# Interface variants of an antibody Fv against a gamma-butyrobetaine hydroxylase-like domain

The target is the gamma-butyrobetaine hydroxylase-like N-terminal domain-containing protein from Verrucomicrobiota.

Target sequence: MAVSLTQATVIGNELAVSFSDGEELYLPLPTLRRACPCAACQGEPDALGRVLRPVVELGAKAFDLVKIEPIGGYAIQIGWADGHSTGLFSFDYLRRLALIGG

Starting Fv, numbered sequentially along each chain: VH: EVQLVQSGAEVKKPGESLKISCKGSGYTFTKSKMGWVRQMPGKGLEWMGDINVKSSYTTYSEKFKVQVTISADKSISTAYLQWSSLKASDTAMYYCARTTFSLKNGKIEEGYYWGQGTLVTVSS VL: DIVMTQTPLSLSVTPGQPASISCRSSQSLVSSFRANGLHWYLQKPGQSPQLLIYKISDRASGVPDRFSGSGSGTDFTLKISRVEAEDVGVYYCSQDFRGVTTFGQGTKVEIK

Predicted complex (target, then binder):
């Protein structure tokens, strides 16, 4: 049975998500921002496959979630108050992030 | 029955360290946060910060973030508030307080419980 | 930080009369993605604070229906339809809208 997202909302400084199998995850917003999977945050491979991670100084707005959009039944796109919105967080990635915190 | 039991009153001198505790019982810890609130004599409530017990993620009030450390031992559901060097201005009542929540059917369950308070007196 | 401003700071009420306490936030506490983060507490003399109202208008368990909360945006109100002697104490509003909690200054309610 495919697992689908049933709810996503922010409670205080955490993103709370629930899935059709009853699992609930609680992920601090700064954790999500620092783990943003987009190329701008993680860096791009060069011609030799090496990844050069950018050094990013994040202000308070970088941790202020202003948009959540479900994408294709497998991910959410998160927009931040600093204008960053390129991160696509798959449901599997969200679960992995929650395990690291557990 | 849900309980938050705080460590006993403290009398300290300026410059001494202190770690006070708040032990939770009678509830599920995986969805809870433990906060610390200061009340100076005759004054209102001031939130100092909180910790997500499961993840150990901490959030501090700007006023307090360089003055105290909040931590937890999740194996015993105990939160701590710690000073490395007390000042006389730290004389106050300190409360722990927790919330719980669940996303069942889009509802947030609230279970706000407060500890009995720990009186900290710092004087020469 | 979001500043919470309560008015009045002190209120003296004849028993059986209504009371109203206002709380204003320096920023909106309303967002489509966030749970309502405005709450009310009562601290009775010599006691720990206790939750009265959460999420603007929801009464906590065991709180009498003479207590009600309302508001949106930046303006919020706690009403007591008929004040009783057991209602004396200091009332605080609080917000945790973005994860940093702040309290109002408190409103002391007394029976005259």
């Amino acid at each position: 049975m495919a697992v689908s997202l049933t709810q996503a909302t922010v409670i205080g400084n955490e993103l709370a998500v629930s899935f059709s199998d009853g699992e609930e995850l609680y992920l601090p917003l700064p954790t999500l921002r620092r783990a943003c999977p987009c190329a701008a945050c993680q860096g791009e491979p060069d011609a030799l496959g090496r990844v050069l991670r950018p050094v990013v100084e994040l202000g308070a707005k970088a941790f202020d979630l202003v948009k959540i959009e479900p994408i294709g039944g497998y991910a959410i796109q998160i927009g931040w108050a600093d204008g960053h919105s390129t991160g696509l967080f798959s449901f599997d990635y969200l679960r992995r992030l929650a395990l690291i915190g557990g | 029955e849900v309980q938050l039991v705080q460590s006993g009153a403290e009398v300290k001198k300026p410059g001494e360290s202190l770690k006070i505790s708040c032990k939770g019982s009678g509830y599920t810890f995986t969805k809870s946060k433990m906060g610390w609130v200061r009340q100076m004599p005759g004054k209102g409530l001031e939130w100092m910060g909180d910790i997500n017990v499961k993840s150990s993620y901490t959030t501090y009030s700007e006023k307090f973030k360089v003055q105290v450390t909040i931590s937890a031992d999740k194996s015993i559901s105990t939160a701590y508030l710690q000073w490395s060097s007390l000042k006389a201005s730290d004389t106050a009542m300190y409360y722990c307080a927790r919330t719980t929540f669940s996303l069942k059917n889009g509802k947030i369950e609230e279970g706000y419980y407060w500890g009995q308070g720990t009186l900290v007196t710092v004087s020469s | 930080d979001i500043v919470m401003t309560q008015t009045p700071l002190s209120l003296s009420v004849t028993p059986g009369q209504p009371a109203s306490i206002s709380c204003r936030s320096s920023q909106s506490l309303v967002s489509s993605f966030r749970a309502n983060g405005l709450h009310w507490y009562l601290q009775k003399p010599g006691q720990s604070p206790q939750l009265l109202i959460y999420k603007i208008s929801d009464r906590a368990s065991g709180v009498p229906d003479r207590f009600s909360g309302s508001g949106s945006g930046t303006d919020f109100t706690l009403k007591i339809s008929r004040v009783e002697a057991e209602d004396v104490g200091v009332y605080y509003c609080s917000q945790d809208f973005r994860g940093v909690t702040t309290f109002g200054q408190g409103t002391k309610v007394e029976i005259k």

All structures here are computer models, and every effect on binding is predicted from them rather than measured.

## The light-chain loops and heavy CDR-H3

The first candidate makes two light-chain edits, F to Y at position 33 in CDR-L1 and R to Q at position 98 in CDR-L3, and is predicted to be neutral. Light Y33 keeps the backbone hydrogen bonds to target T9 and V10 and still lies against the strand from V66 to I68. Light Q98 gives up a salt bridge to target D64, which suggests that this bridge is dispensable. The starting Fv remains the working design.

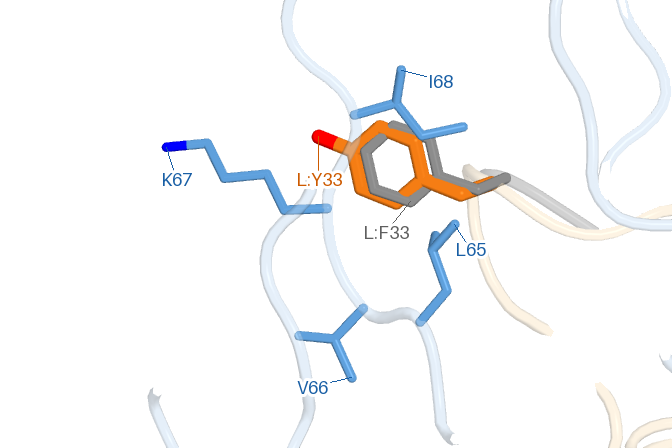
Light F to Y at position 33 beside target L65 to I68, with the old side chain gray, the new one orange and target residues blue. Each close-up shows one of several predicted models, with close polar atoms joined by dashes; the text counts only contacts that most of the models share.

Combining heavy T to N at position 59 (CDR-H2), heavy K to N at position 104 (CDR-H3) and light R to I at position 34 (CDR-L1) is predicted to impair binding. No reliable pose emerges. Isoleucine cannot reproduce the salt bridge from light R34 to target D64, but the hydrogen bond from heavy T59 to target N13 is also at stake.

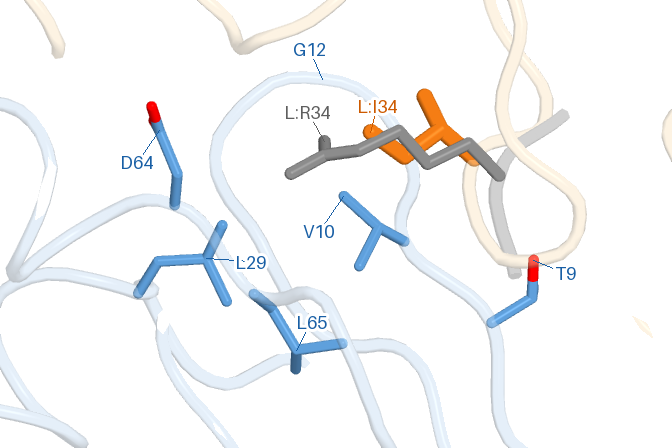
Light R to I at position 34, near target V10, G12, D64 and L65.

With heavy K to R at position 33 (CDR-H1) and F to Y at position 101 (CDR-H3), predicted affinity is essentially unchanged. Heavy Y101 stays against target I11 and trades packing on Y26 for a backbone hydrogen bond. Heavy positions 33 and 59 both lose hydrogen bonds to target N13, so gains and losses may cancel.

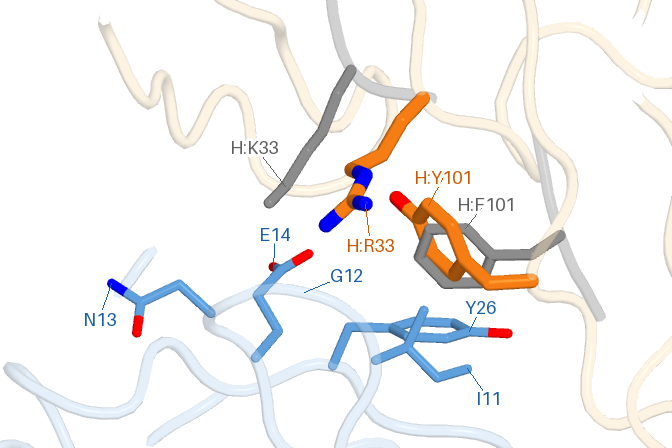
Heavy F to Y at position 101 and K to R at position 33, with target I11, N13, E14 and Y26.

Heavy L to F at position 103, together with light R to E at position 34 and G to L at position 99, ranks far worse. The model cannot place this candidate with confidence. An acid facing target D64 would replace attraction with repulsion, although the two enlarged side chains may also fit poorly.

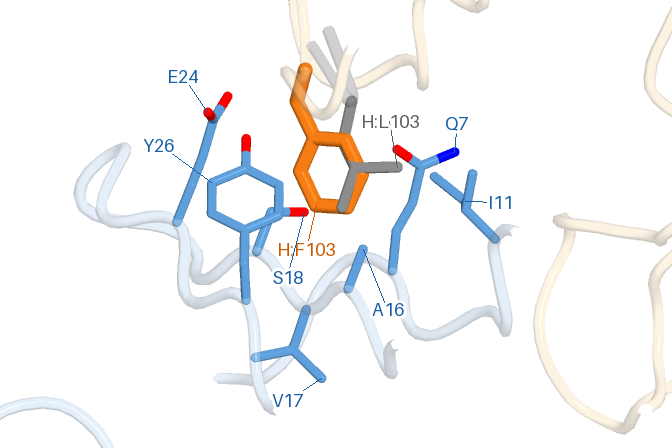
Heavy L to F at position 103, among target Q7, A16, V17, S18 and E24.

In heavy CDR-H3, S to R at position 102 with L to W at position 103 ranks about the same. Heavy R102 gains a salt bridge to target E14, while heavy W103 leaves target V17 and S18 and spreads over T9, E24 and Y26. This strand surface seems to accept a large ring without rewarding it.

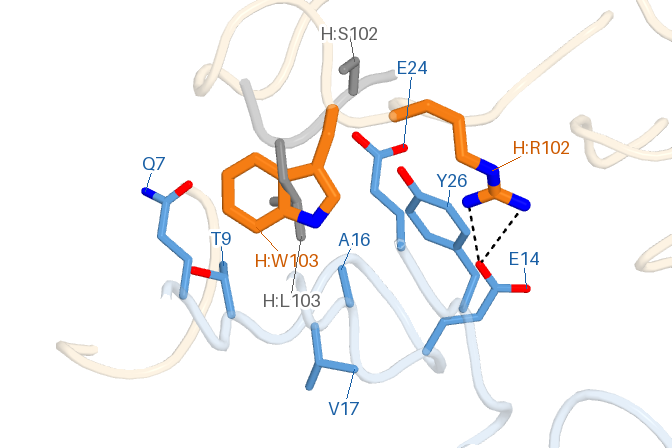
Heavy L to W at position 103 and S to R at position 102, with target Q7, E14, E24 and Y26.

The calculation is indifferent to heavy K to R at position 33 paired with light R to Y at position 34. Light Y34 loses the salt bridge to target D64 but retains packing on V10 and a hydrogen bond to the L65 backbone. A positive charge therefore appears optional here if the side chain can both pack and donate a hydrogen bond.

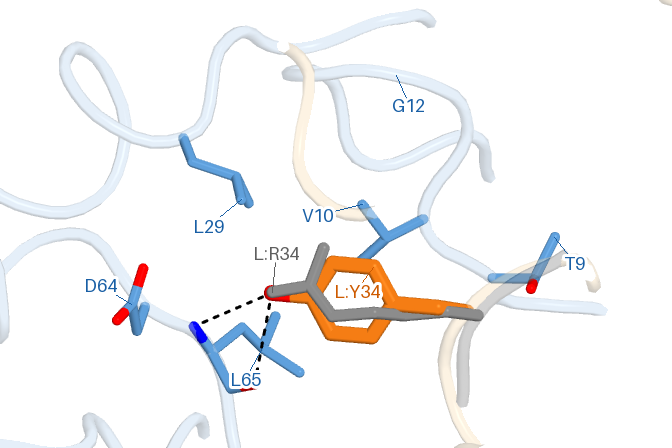
Light R to Y at position 34, near target V10, D64 and L65.

Heavy K to E at position 54 (CDR-H2) with light A to R at position 35 (CDR-L1) is predicted to be strongly deleterious, and its pose is uncertain. In the working design, light A35 pairs backbone to backbone with target V10, whereas heavy K54 only grazes the target's C terminus. Arginine may crowd that close pairing, though the charge reversal could also contribute.

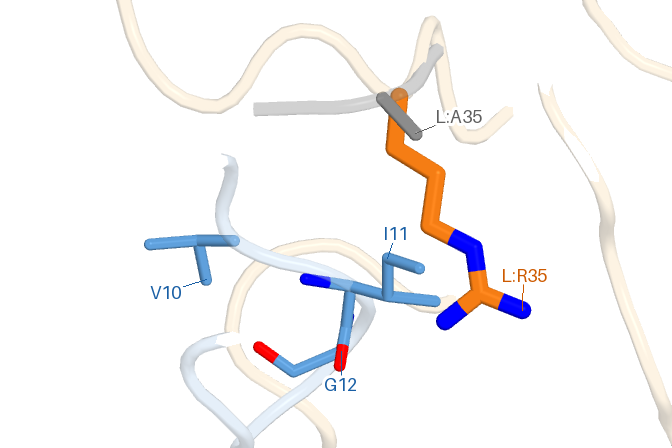
Light A to R at position 35, laid onto the working design's pose beside target V10, I11 and G12.

Heavy S to T at position 102 and K to R at position 104 leave predicted affinity level. Both positions begin at the fringe of the interface, and now add packing on target Y26 and a backbone hydrogen bond to E24, respectively. Other CDR-H3 residues lose contacts with target Y26 and Q7, so the loop seems merely to redistribute its interactions.

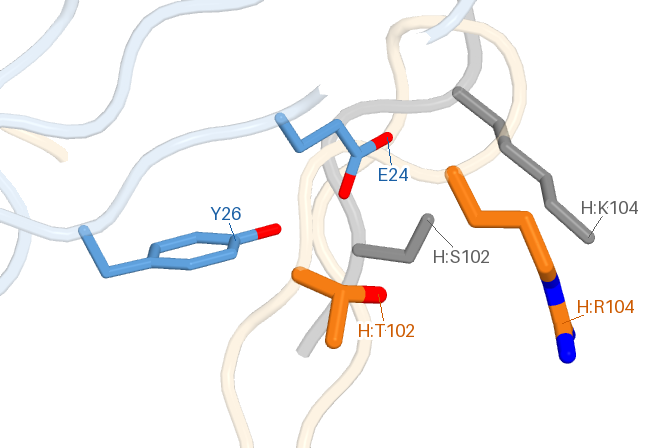
Heavy S to T at position 102 and K to R at position 104, with target E24 and Y26.

## Heavy CDR-H2 and the loops along the target's strands

A candidate carrying heavy S to G at position 55, heavy L to Y at position 103 and light R to N at position 98 is disfavored by the calculation. The original residues touch target G101, the strand surface around A16, and D64, respectively. Without a trustworthy pose, the loss cannot be assigned to any one site. The starting Fv is still the working design.

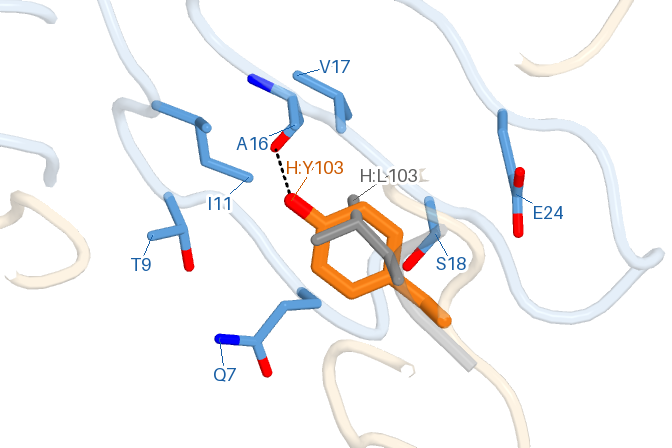
Heavy L to Y at position 103, among target Q7, A16, V17 and S18.

With heavy N to R at position 52 (CDR-H2) and light F to V at position 33, predicted affinity rises sharply. Heavy N52 offers target E14 a hydrogen bond, whereas the longer, charged arginine forms a salt bridge and also rests against Y26. Light V33 preserves its backbone bonds and shifts its packing from target I68 toward L65, and valine's preference for extended backbones may suit this pairing. Both edits enter the working design.

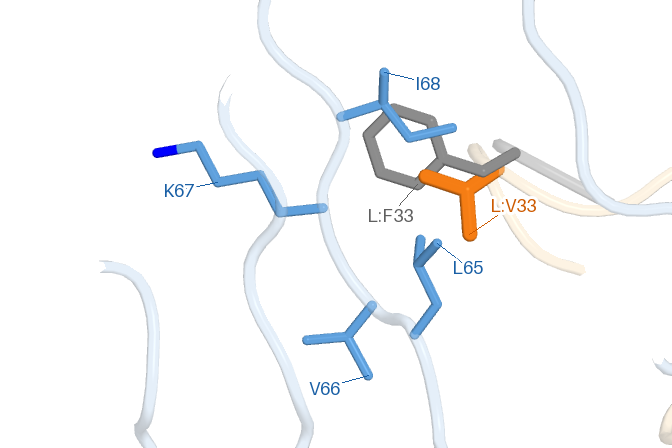
Light F to V at position 33, beside target L65 to I68.

Against this new reference, heavy L to V at position 103 with light G to L at position 99 ranks worse. The shorter heavy V103 still reaches target Q7 and A16 but no longer V17 or S18. Light L99 adds packing on target N13, which either fails to compensate or carries a cost of its own.

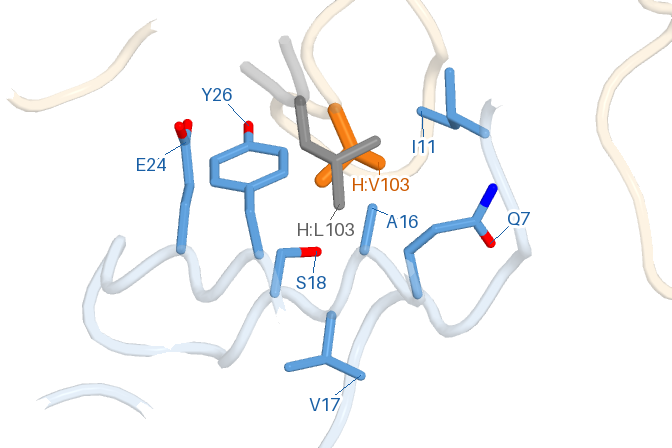
Heavy L to V at position 103, with target Q7, A16, V17 and S18.

Heavy T to S at position 59, heavy S to W at position 102 and light V to Y at position 33 are jointly predicted to be neutral. Heavy S59 keeps the hydrogen bond to target N13, and heavy W102 takes over target A16 and V17 from heavy L103. Light Y33 retains the backbone bonds. That a ring can return here hints that the earlier gain owes more to heavy R52, although no candidate isolates it.

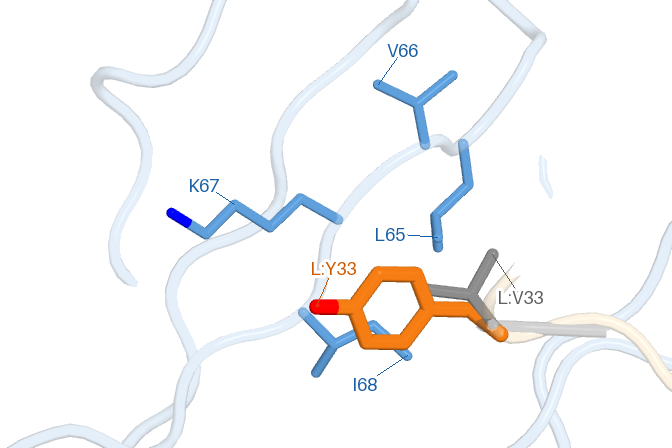
Light V to Y at position 33, beside target L65 to I68.

When heavy R to Y at position 52 accompanies light A to I at position 35, predicted affinity falls. Heavy Y52 touches target N13 and E14 but cannot form the salt bridge. Light I35 keeps its backbone bond to target V10 and adds packing on I11, making the lost charge pair the likelier cause.

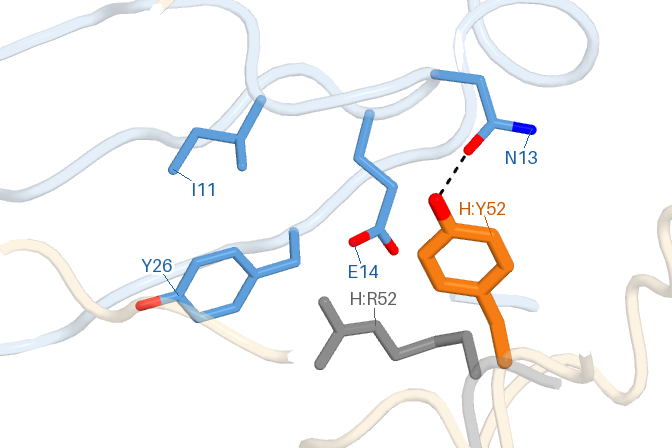
Heavy R to Y at position 52, with target N13, E14 and Y26.

## The target's C terminus and the surface around Y26

Three heavy-chain edits, S to F at position 55, F to Y at position 101 and E to I at position 109, are predicted to improve binding. Heavy F55 exchanges a backbone hydrogen bond to target G102 for packing on L27, P28, A98 and G101, a largely nonpolar patch that plausibly suits a ring. Heavy Y101 adds packing and a backbone hydrogen bond with target Y26, while heavy position 109 makes no lasting contact before or after. All three are carried forward.

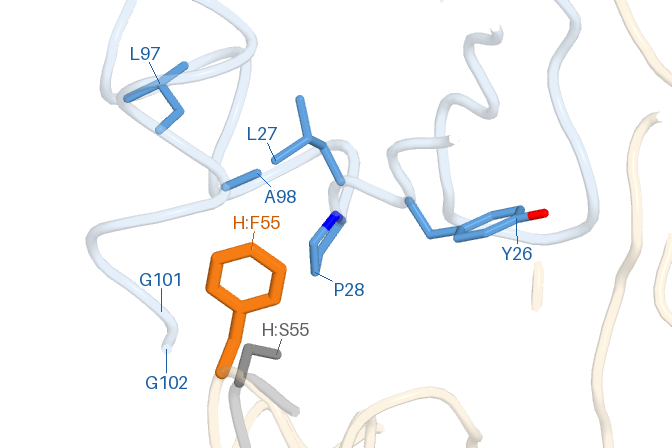
Heavy S to F at position 55, among target L27, P28, A98 and G101.

Heavy K to R at position 54, heavy F to Y at position 55 and light V to L at position 33 rank level with the working design. Heavy R54 preserves a hydrogen bond to the target A98 backbone, heavy Y55 covers the same patch plus G102, and light L33 keeps its backbone bonds. These conservative edits appear tolerated, but are not retained.

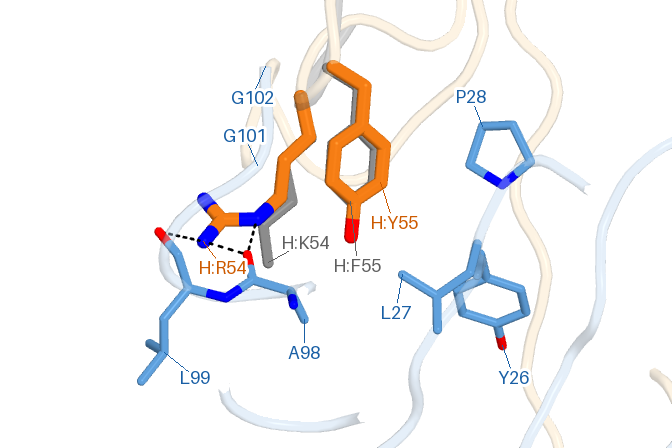
Heavy F to Y at position 55 and K to R at position 54, with target L27, P28, A98 and G102.

In heavy CDR-H3, S to M at position 102 with G to D at position 111 is favored by the calculation. Heavy M102 only brushes target E24 and Y26, as serine does, heavy D111 has no stable partner on the target, and heavy K33 loses its contacts with target N13 and E14. The contacts do not explain the gain. Both edits join the working design.

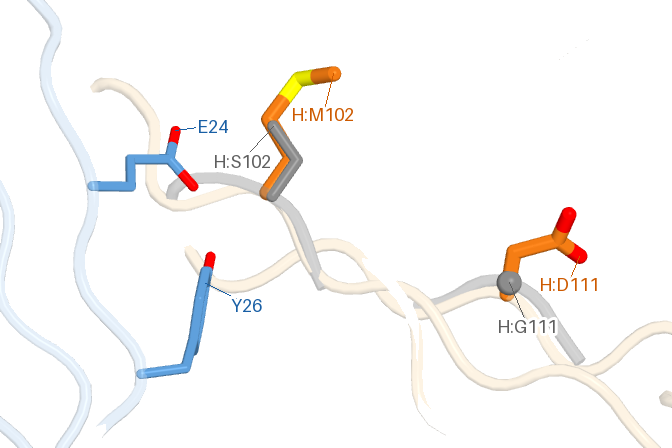
Heavy S to M at position 102 and G to D at position 111, with target E24 and Y26.

Heavy Y to F at position 101 with K to N at position 107 is predicted to impair binding severely. Heavy F101 holds target I11 but loses both packing and the backbone hydrogen bond with Y26, while heavy position 107 stays at the margin near target Q7. This points to the tyrosine, though its value may depend on context, since introducing it alongside heavy R33 is predicted to be neutral.

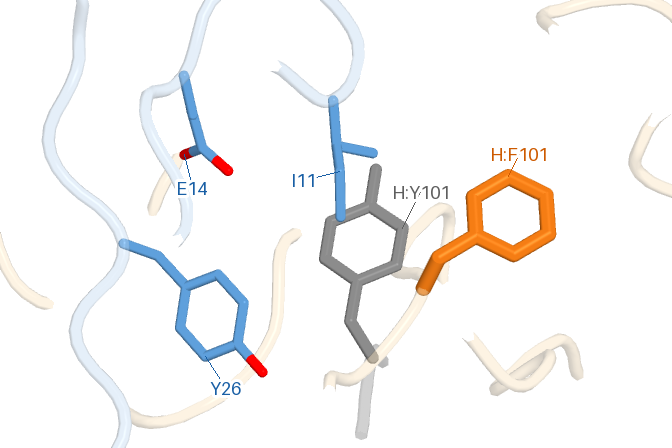
Heavy Y to F at position 101, with target I11, E14 and Y26.

## The interface as a whole

The best design carries heavy R52, F55, Y101, M102, I109 and D111 with light V33. It ranks far better than the start, and its interface is predicted with confidence.

Final sequence: VH: EVQLVQSGAEVKKPGESLKISCKGSGYTFTKSKMGWVRQMPGKGLEWMGDIRVKFSYTTYSEKFKVQVTISADKSISTAYLQWSSLKASDTAMYYCARTTYMLKNGKIIEDYYWGQGTLVTVSS VL: DIVMTQTPLSLSVTPGQPASISCRSSQSLVSSVRANGLHWYLQKPGQSPQLLIYKISDRASGVPDRFSGSGSGTDFTLKISRVEAEDVGVYYCSQDFRGVTTFGQGTKVEIK

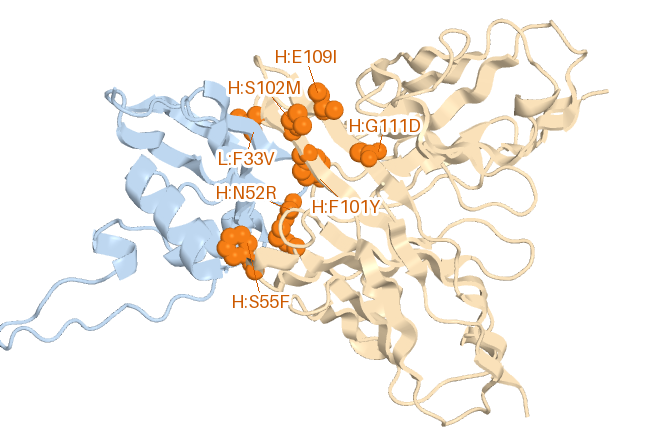
The final complex, with the target pale blue, the binder pale orange and side chains that differ from the start as orange spheres.

On the heavy chain, the predictions favor arginine at 52 to pair with target E14, an aromatic ring at 55 for the patch around target P28 and A98, and tyrosine at 101 against target I11 and Y26. Leucine at heavy 103 spans target Q7 and A16 to S18, and a small hydroxyl side chain at heavy 59 serves target N13. Heavy Y57 and I108 supply further packing, while heavy 102 accepts varied side chains.

On the light chain, the predictions favor preserving the backbone pairing of positions 33 and 35 with target V10. Light 33 accepts several hydrophobic or aromatic residues, light 35 is best left small, and light 34 suits a long hydrogen-bond donor such as arginine or tyrosine.

The disfavored candidates suggest avoiding glutamate or isoleucine at light 34, bulk at light 35 or 99, a shorter side chain at heavy 103, and the loss of heavy R52 or Y101. Because every candidate combines edits, each of these preferences remains an inference.